The target is the UPF0339 protein YegP.

Target sequence: MALGHYEIKKAKNGQYHFNLKASNGEIILSSEMYASKASAENGIASVQSNSPQESQYELKHNTKNEPYFVLKAKNHQVIGVSESYSSPTAAKNGIASVMKNGLSTVIKDLTL

Starting nanobody, numbered sequentially along the chain: QVQLVESGGGVVQTGDSLMLSCTVSGHTFSDYAMGWFRQTPRKQREFVAAISAYRGNTIYGNSVKGRFTVSRDNAKNMVYLRMNSLKPEDTAVYFCAVGDFPFGQPGEPENYDYWGQGTQVTVSS

Here is the predicted structure of the unmutated complex.
């Protein structure tokens, strides 16, 4: 019943990234690295606005031929990448989870 | 079936520049992060640089920051490492590697699935 949340982290190399977590704590979408926290925050805003739109998702296969998906902005830039799944059906359920949880306005800043 | 082939290594003098290339075949290059690592006989494999799949963000090891530049050409399935202001300490076998994104820690070798055979760089004093 509660939505998940976003977490902003600073990697050891000094760059920033974010994860979207479902309410059970599972990471369901991850960003690439950003040079600044502000850019990562803009990335979160982009996920929030694009995540409700199923047309912005694309199913792909990783190096082990496992399905995963990406979320894209309207300019076709990839703004988030999922974990890998055991089947295309599981990946589609993951998309539904991101469509729901991406609407969350809760952002935890773990860069304290 | 994924193959990575490094080229451009050689013997150079302190202060010289050198550009390494890595060609990737057998996979969808534009969906993967690329990394450069180096190894000397007495040390563990050291992270040199990485470039992300989609945004092209670059990350450098502390010992090379400001001197080395990583770049990629997705149309040609190539990644490059331009090495400026070379020092004898840069002498190593340089490896390119492919990994899935996103990475939390691009400096960790276990995050990369495929590796090239390496190219030797030797910097004379």
């Amino acid at each position: 019943m509660a939505l998940g949340h976003y977490e902003i982290k600073k990697a050891k190399n000094g760059q920033y990234h974010f994860n979207l977590k479902a309410s059970n704590g599972e990471i369901i979408l991850s960003s690439e690295m950003y040079a600044s926290k502000a850019s990562a925050e803009n990335g979160i805003a982009s996920v929030q606005s694009n995540s409700p739109q199923e047309s912005q998702y694309e199913l792909k296969h990783n190096t082990k031929n496992e399905p995963y998906f990406v979320l894209k902005a309207k300019n076709h830039q990839v703004i988030g990448v999922s974990e890998s799944y055991s089947s295309p059906t599981a990946a589609k359920n993951g998309i539904a989870s991101v469509m729901k949880n991406g609407l969350s306005t809760v952002i935890k800043d773990l860069t304290l | 079936q994924v193959q990575l082939v490094e080229s451009g290594g050689g013997v150079v003098q302190t202060g010289d520049s050198l550009m390494l290339s890595c060609t990737v075949s057998g996979h969808t290059f534009s969906d993967y992060a690329m990394g450069w690592f180096r190894q000397t006989p007495r040390k563990q494999r050291e992270f040199v640089a990485a470039i992300s799949a989609y945004r092209g963000n670059t990350i450098y090891g502390n010992s090379v920051k400001g001197r080395f530049t990583v770049s990629r050409d997705n149309a040609k399935n190539m990644v490059y490492l331009r090495m400026n202001s070379l020092k004898p300490e840069d002498t190593a076998v340089y490896f390119c590697a492919v990994g899935d994104f996103p990475f939390g820690q691009p400096g960790e070798p276990e995050n990369y699935d495929y590796w090239g055979q390496g190219t030797q760089v030797t910097v004379s004093s």

Every structure and outcome described here was computed, with no binding measurement behind it.

The first mutant, G104I with P106Y, was expected to reduce affinity sharply. Neither CDR3 residue had made steady contact with the target, yet the mutant could not be placed on it with confidence. Glycine permits unusual backbone angles and proline restricts them, so replacing both with bulky residues may have changed the loop's shape.

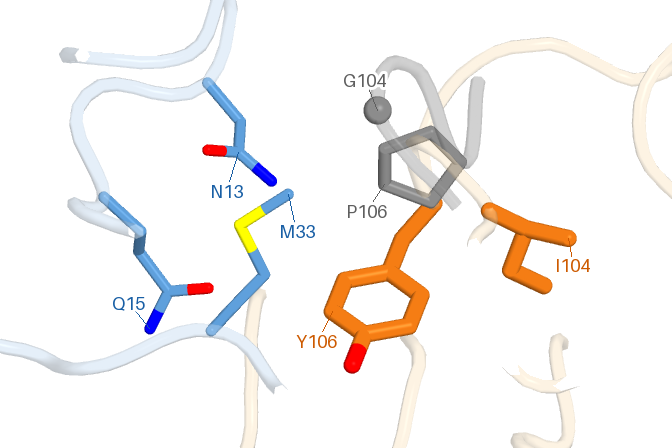
G104I and P106Y are shown near target N13, Q15 and M33, with old side chains in gray, new ones in orange and target residues in blue. Each close-up shows one of several predicted models, with close polar atoms joined by dashes; the text goes by what most predictions agree on, which may be fewer bonds.

With H27R and N57F, predicted binding was much weaker. H27 in CDR1 had no consistent partner, whereas N57 in CDR2 had rested against target M33 and hydrogen-bonded to its backbone. A phenylalanine side chain cannot make that bond, but with no reliable model of the complex, either mutation could have been responsible.

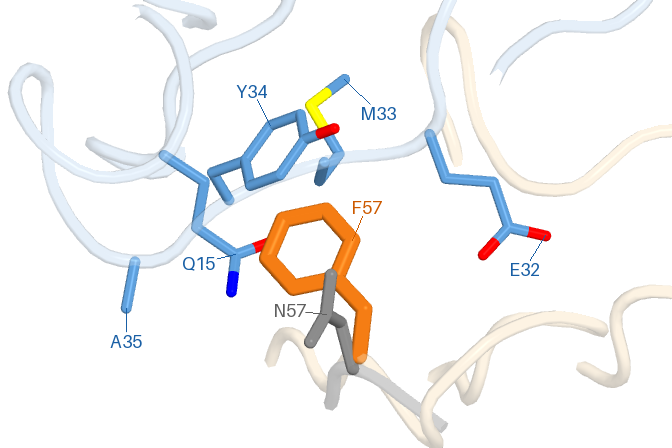
N57F is overlaid on the starting pose beside target E32, M33 and Y34.

R55P together with D113N was expected to hurt. In CDR2, R55 had lain against target E32 and Y34 and made a backbone hydrogen bond to E32, while D113 in CDR3 had bonded to target T63. The mutant's binding mode was uncertain. Proline lacks a backbone NH and has little reach, so it plausibly disturbed the hold on E32.

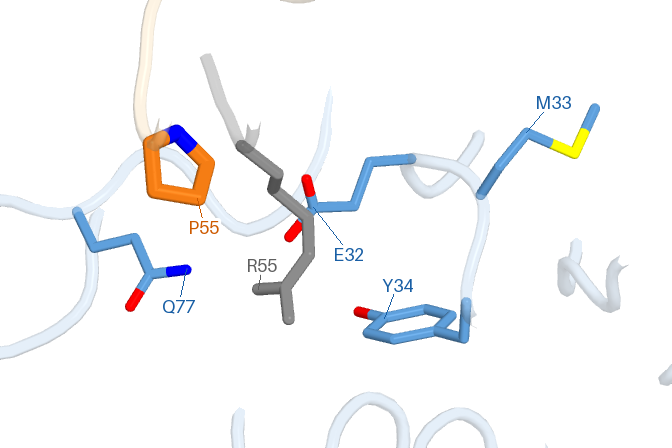
R55P is shown with target E32, M33, Y34 and Q77.

The pair Y32W and D100T was predicted to be tolerated, with no clear gain, and was not kept. Tryptophan in CDR1 leaned on target T63 as tyrosine had. In CDR3, threonine retained the aspartate's contact with target N62 but lost its packing and hydrogen bond with T63, suggesting that these were dispensable or that the larger ring compensated.

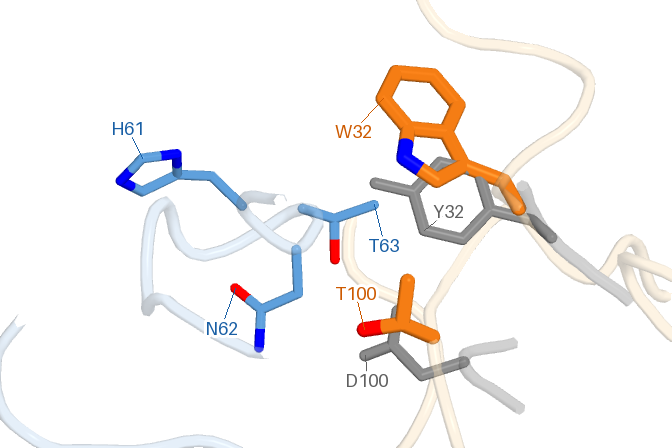
Y32W and D100T appear alongside target H61, N62 and T63.

R55K with F103P came out far behind in the prediction, and no dependable complex emerged. Lysine kept the positive charge that had sat beside target E32 and Y34, but lacked arginine's flat guanidinium group. F103 in CDR3 had no steady contact to lose, although a proline there could have distorted the loop.

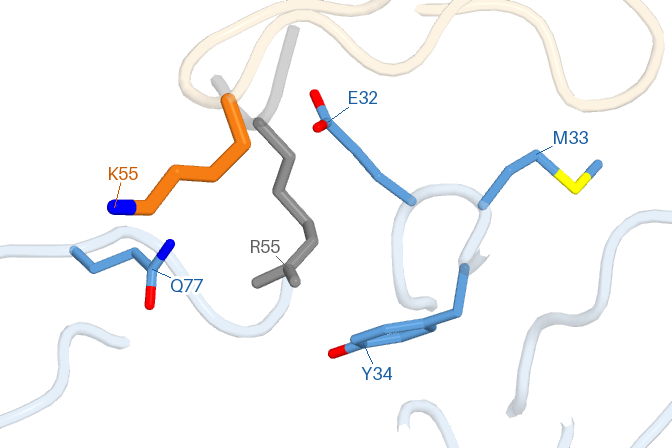
R55K is superimposed on the starting pose near target E32, M33 and Y34.

F101Y and Y114E, both in CDR3, left predicted binding about the same, so the starting design remained the current lead. F101 had packed against target E32, whereas the tyrosine only grazed target S82. Glutamate gave up Y114's contact with target T63. Meanwhile, binder S52 gained packing against E32, which may have offset these losses.

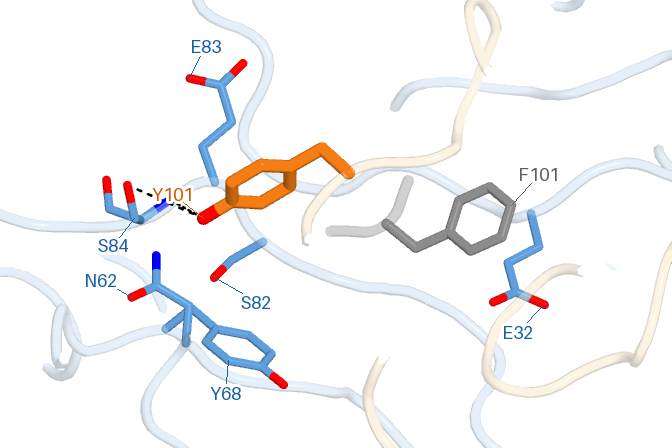
F101Y is shown among target E32, Y68, S82 and E83.

Combining D31R with D100F was predicted to be very damaging. D31 in CDR1 had formed a salt bridge with target K60, and binder D100 had contacted target N62 and T63. The mutant had no trustworthy pose, but arginine would have brought like charges together, and phenylalanine could not have kept the side-chain hydrogen bond to T63.

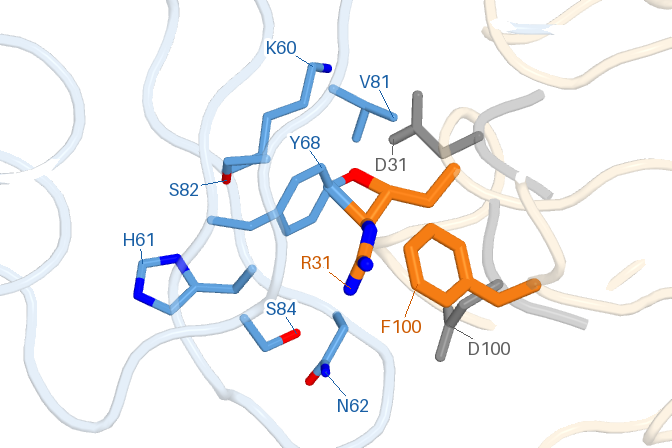
D31R and D100F are drawn with target K60, H61, N62 and Y68.

Predicted binding was far weaker for Y54Q with F103I. Y54 in CDR2 had packed against target E32, V78 and V81, with a hydrogen bond to target Y68 and a backbone one to E32. Glutamine can hydrogen-bond but offers valines little hydrophobic surface. Since binder F103 had no regular partner, the lost tyrosine ring seemed the likelier cause, though the new contacts could not be established.

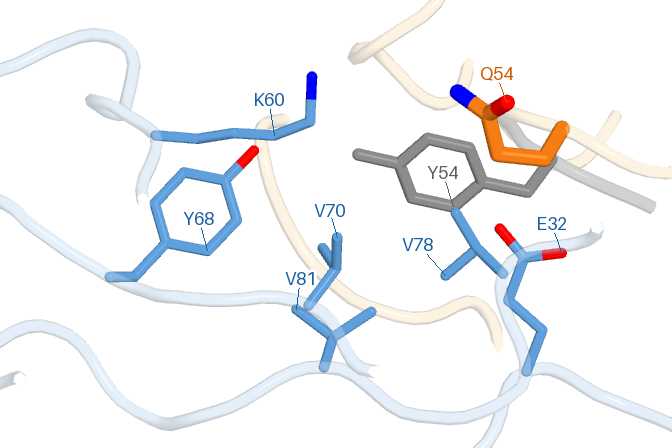
Y54Q is laid onto the starting pose among target E32, Y68, V78 and V81.

S52K plus D113H was expected to hurt badly. These mutations replaced two small hydrogen-bonding residues, S52 in CDR2 facing target E32 and D113 facing target T63, and left no convincing bound arrangement. Lysine beside glutamate looks attractive on charge alone, but there may have been no room for it where serine had fitted.

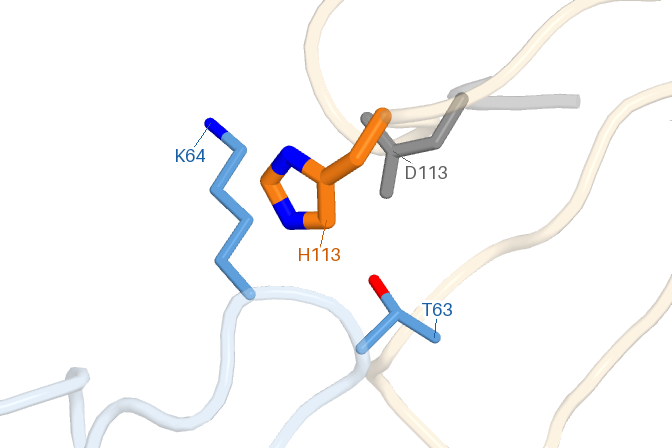
D113H is shown next to target T63 and K64.

Y32Q with F101Y was expected to enhance affinity, and this mutant became the current lead. The contacts did not readily explain why. Glutamine only brushed target T63, where tyrosine had packed, and Y101 had no steady contact in place of the one with target E32. Binder H27 gained packing against target N62, but binder N57 and D113 lost their hydrogen bonds to the target.

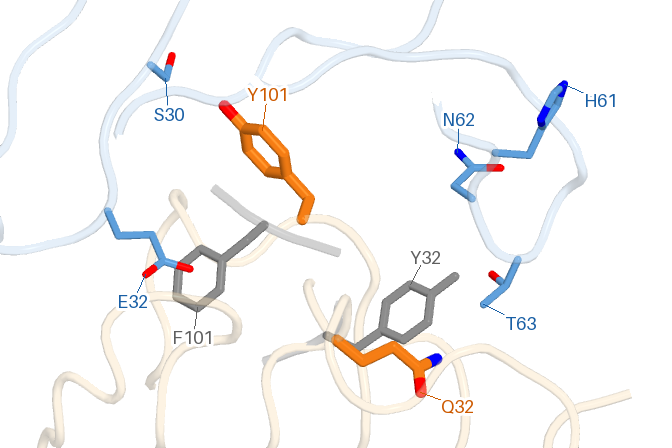
Y32Q and F101Y appear with target S30, E32, N62 and T63.

Made on this new lead, G104P with Q105Y came out far behind in the prediction. In CDR3, G104 had lightly touched target M33 and Q105 had rested on target K12. The mutant could not be positioned reliably. Proline may have forbidden a backbone shape that glycine allowed, though its effect could not be separated from the tyrosine's.

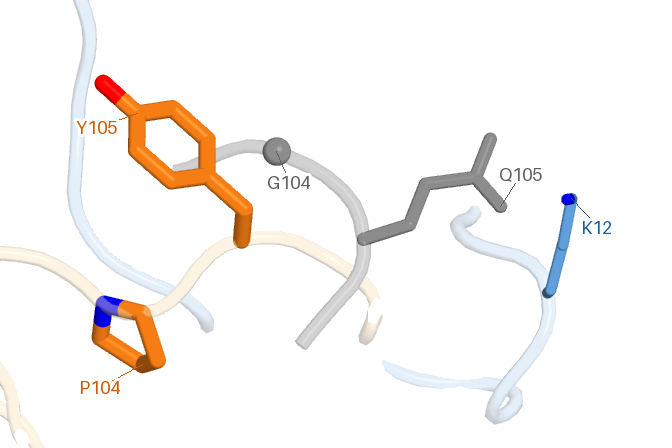
G104P and Q105Y are shown near target K12.

Pairing Q105Y with G107L was expected to reduce affinity greatly. Again the placement was uncertain, so whether tyrosine kept the contact with target K12 was unknown. Binder G107 had no lasting target contact, and any harm from leucine may have come through crowding or reshaping CDR3.

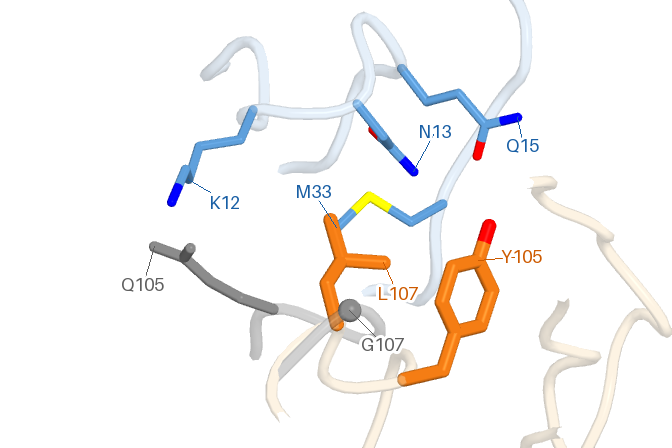
Q105Y and G107L are overlaid on the lead's pose beside target K12, N13 and M33.

R55Y with Y101T was predicted to be highly damaging. Y55 still touched target E32 but exchanged arginine's contacts with target M33 and Y34 for packing on target V78 and a hydrogen bond to its backbone. Binder position 101 stayed disengaged. Although binder Q32 and N57 gained contacts, A53 and Y54 lost their backbone hydrogen bonds to target E32, and Y54 its packing there. The new contacts apparently could not make up for CDR2's loosened hold on that glutamate.

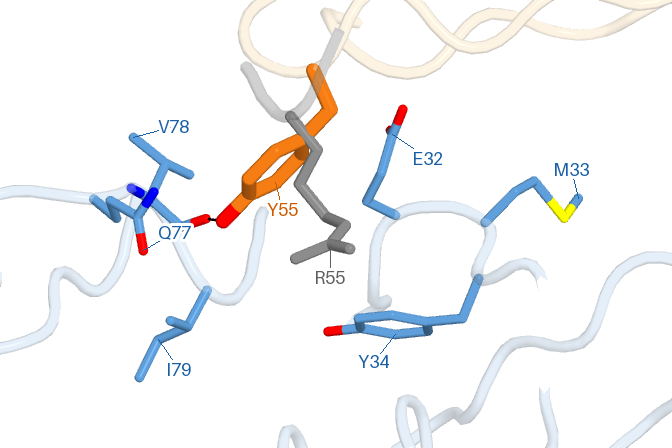
R55Y is drawn with target E32, M33, Y34 and V78.

With Y101F and Q105Y, predicted binding was much stronger, and the mutant became the current lead, retaining Y32Q. Where Y101 had made no steady contact, the restored phenylalanine packed against target S30, S31, E32 and V81, perhaps fitting more closely without the hydroxyl. Y105 kept the contact with target K12 and added N13, as suits a broad ring that can lie along lysine's hydrocarbon chain. Elsewhere, binder D100 gained a salt bridge with target K64, and binder F103 moved from target V81 to S82 and E83. Neither mutation could take sole credit, but Y105 was evidently compatible with a loop containing F101 and both glycines.

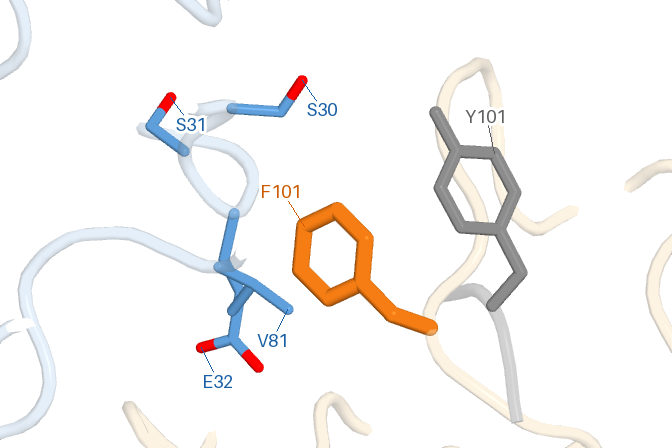
Y101F is shown with target S30, S31, E32 and V81.

G104P combined with G107L was expected to hurt severely. Little changed at the mutated sites: proline grazed target M33 as glycine had, and position 107 still had no partner. Binder P102 gained packing on target V81, but CDR2 lost Y54's backbone hydrogen bond to target Q77, along with R55's hydrogen bond and N57's packing at target M33. This suggested that altering the CDR3 glycines could unsettle a neighboring loop.

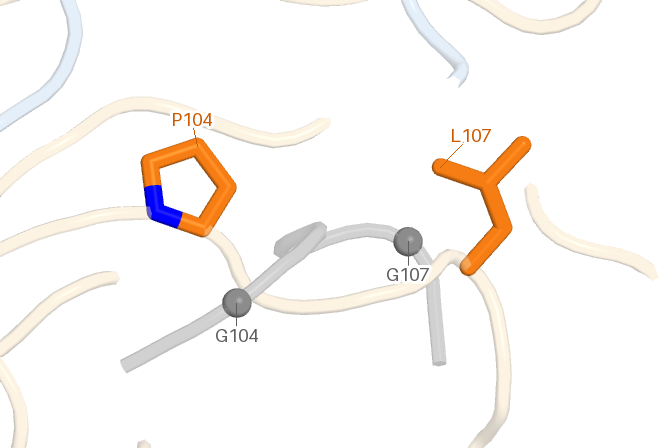
G104P and G107L are shown with the earlier binder laid onto the mutant's pose.

The mutant carrying P106G and G107L fell far behind in the prediction and had no well-defined pose. In the current lead, P106 packed against target M33, so glycine would have removed both a nonpolar contact and a backbone restraint. Every mutant containing G107L had fared poorly, although it was never tested alone.

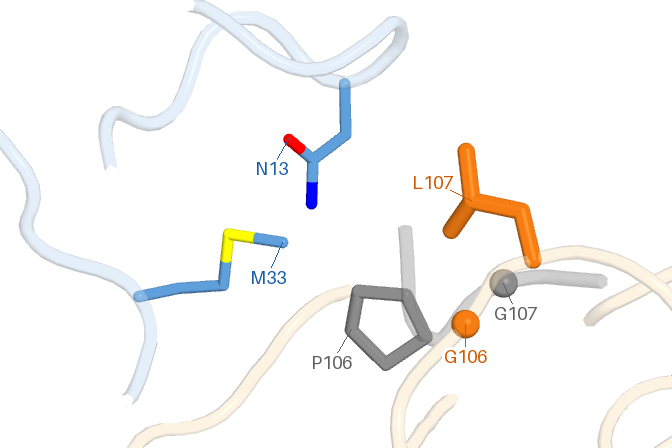
P106G and G107L appear beside target N13 and M33.

S52R with F101Y was expected to reduce affinity substantially. Binder S52 had both hydrogen-bonded to and packed against target E32, while F101 had covered target S30, S31, E32 and V81. No credible complex was obtained. Arginine, like lysine earlier, may have been too long for position 52. The added hydroxyl might also have mattered, though F101Y had been acceptable in other combinations.

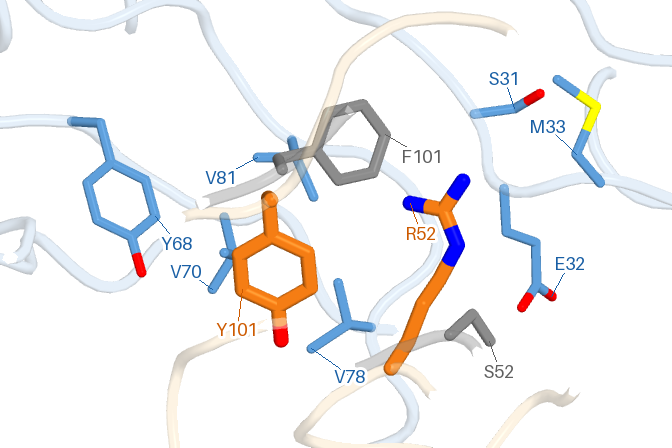
S52R and F101Y are drawn among target S31, E32, M33 and V81.

The best design overall was the starting nanobody with Y32Q and Q105Y, position 101 having returned to phenylalanine. Its predicted binding was much stronger than that of the start, and its interface was modelled with confidence.

Final sequence: QVQLVESGGGVVQTGDSLMLSCTVSGHTFSDQAMGWFRQTPRKQREFVAAISAYRGNTIYGNSVKGRFTVSRDNAKNMVYLRMNSLKPEDTAVYFCAVGDFPFGYPGEPENYDYWGQGTQVTVSS

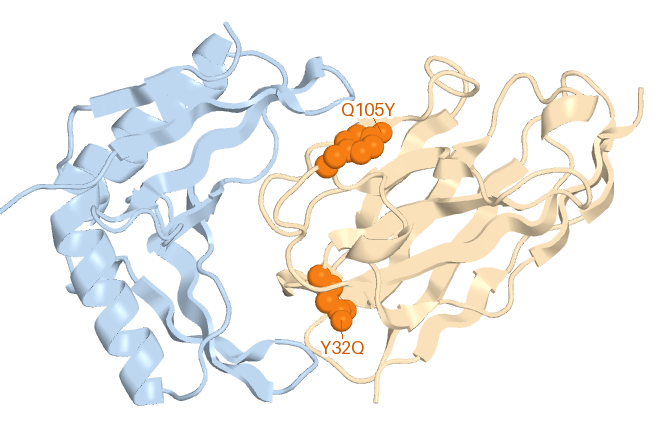
The whole final complex is shown with the target in pale blue, the binder in pale orange and the side chains that differ from the start as orange spheres.

Taken together, the predictions favored a binder whose CDR2 gripped target E32 through a small hydrogen-bonding serine at 52 and backbone bonds from positions 53 to 55. Tyrosine suited binder position 54, meeting target V70, V78 and V81 and bonding to Y68, while arginine at 55 lay against target E32 and Y34. In CDR3, the preferred combination was aromatic: F101 against target S30 to E32 and V81, F103 by target S82 and E83, and Y105 on target K12 and N13. Acidic binder residues met the target's lysines, with D31 at K60, D100 and D113 at K64, and E108 at K12. Binder positions 32 and 114 appeared more forgiving.

The predictions disfavored long basic side chains at binder position 52, replacement of Y54 or R55, charge reversal at 31, and changes to G104, P106 or G107, which probably shaped CDR3 despite touching the target little. Because all mutations were made in pairs, each of these single-position preferences remained an inference.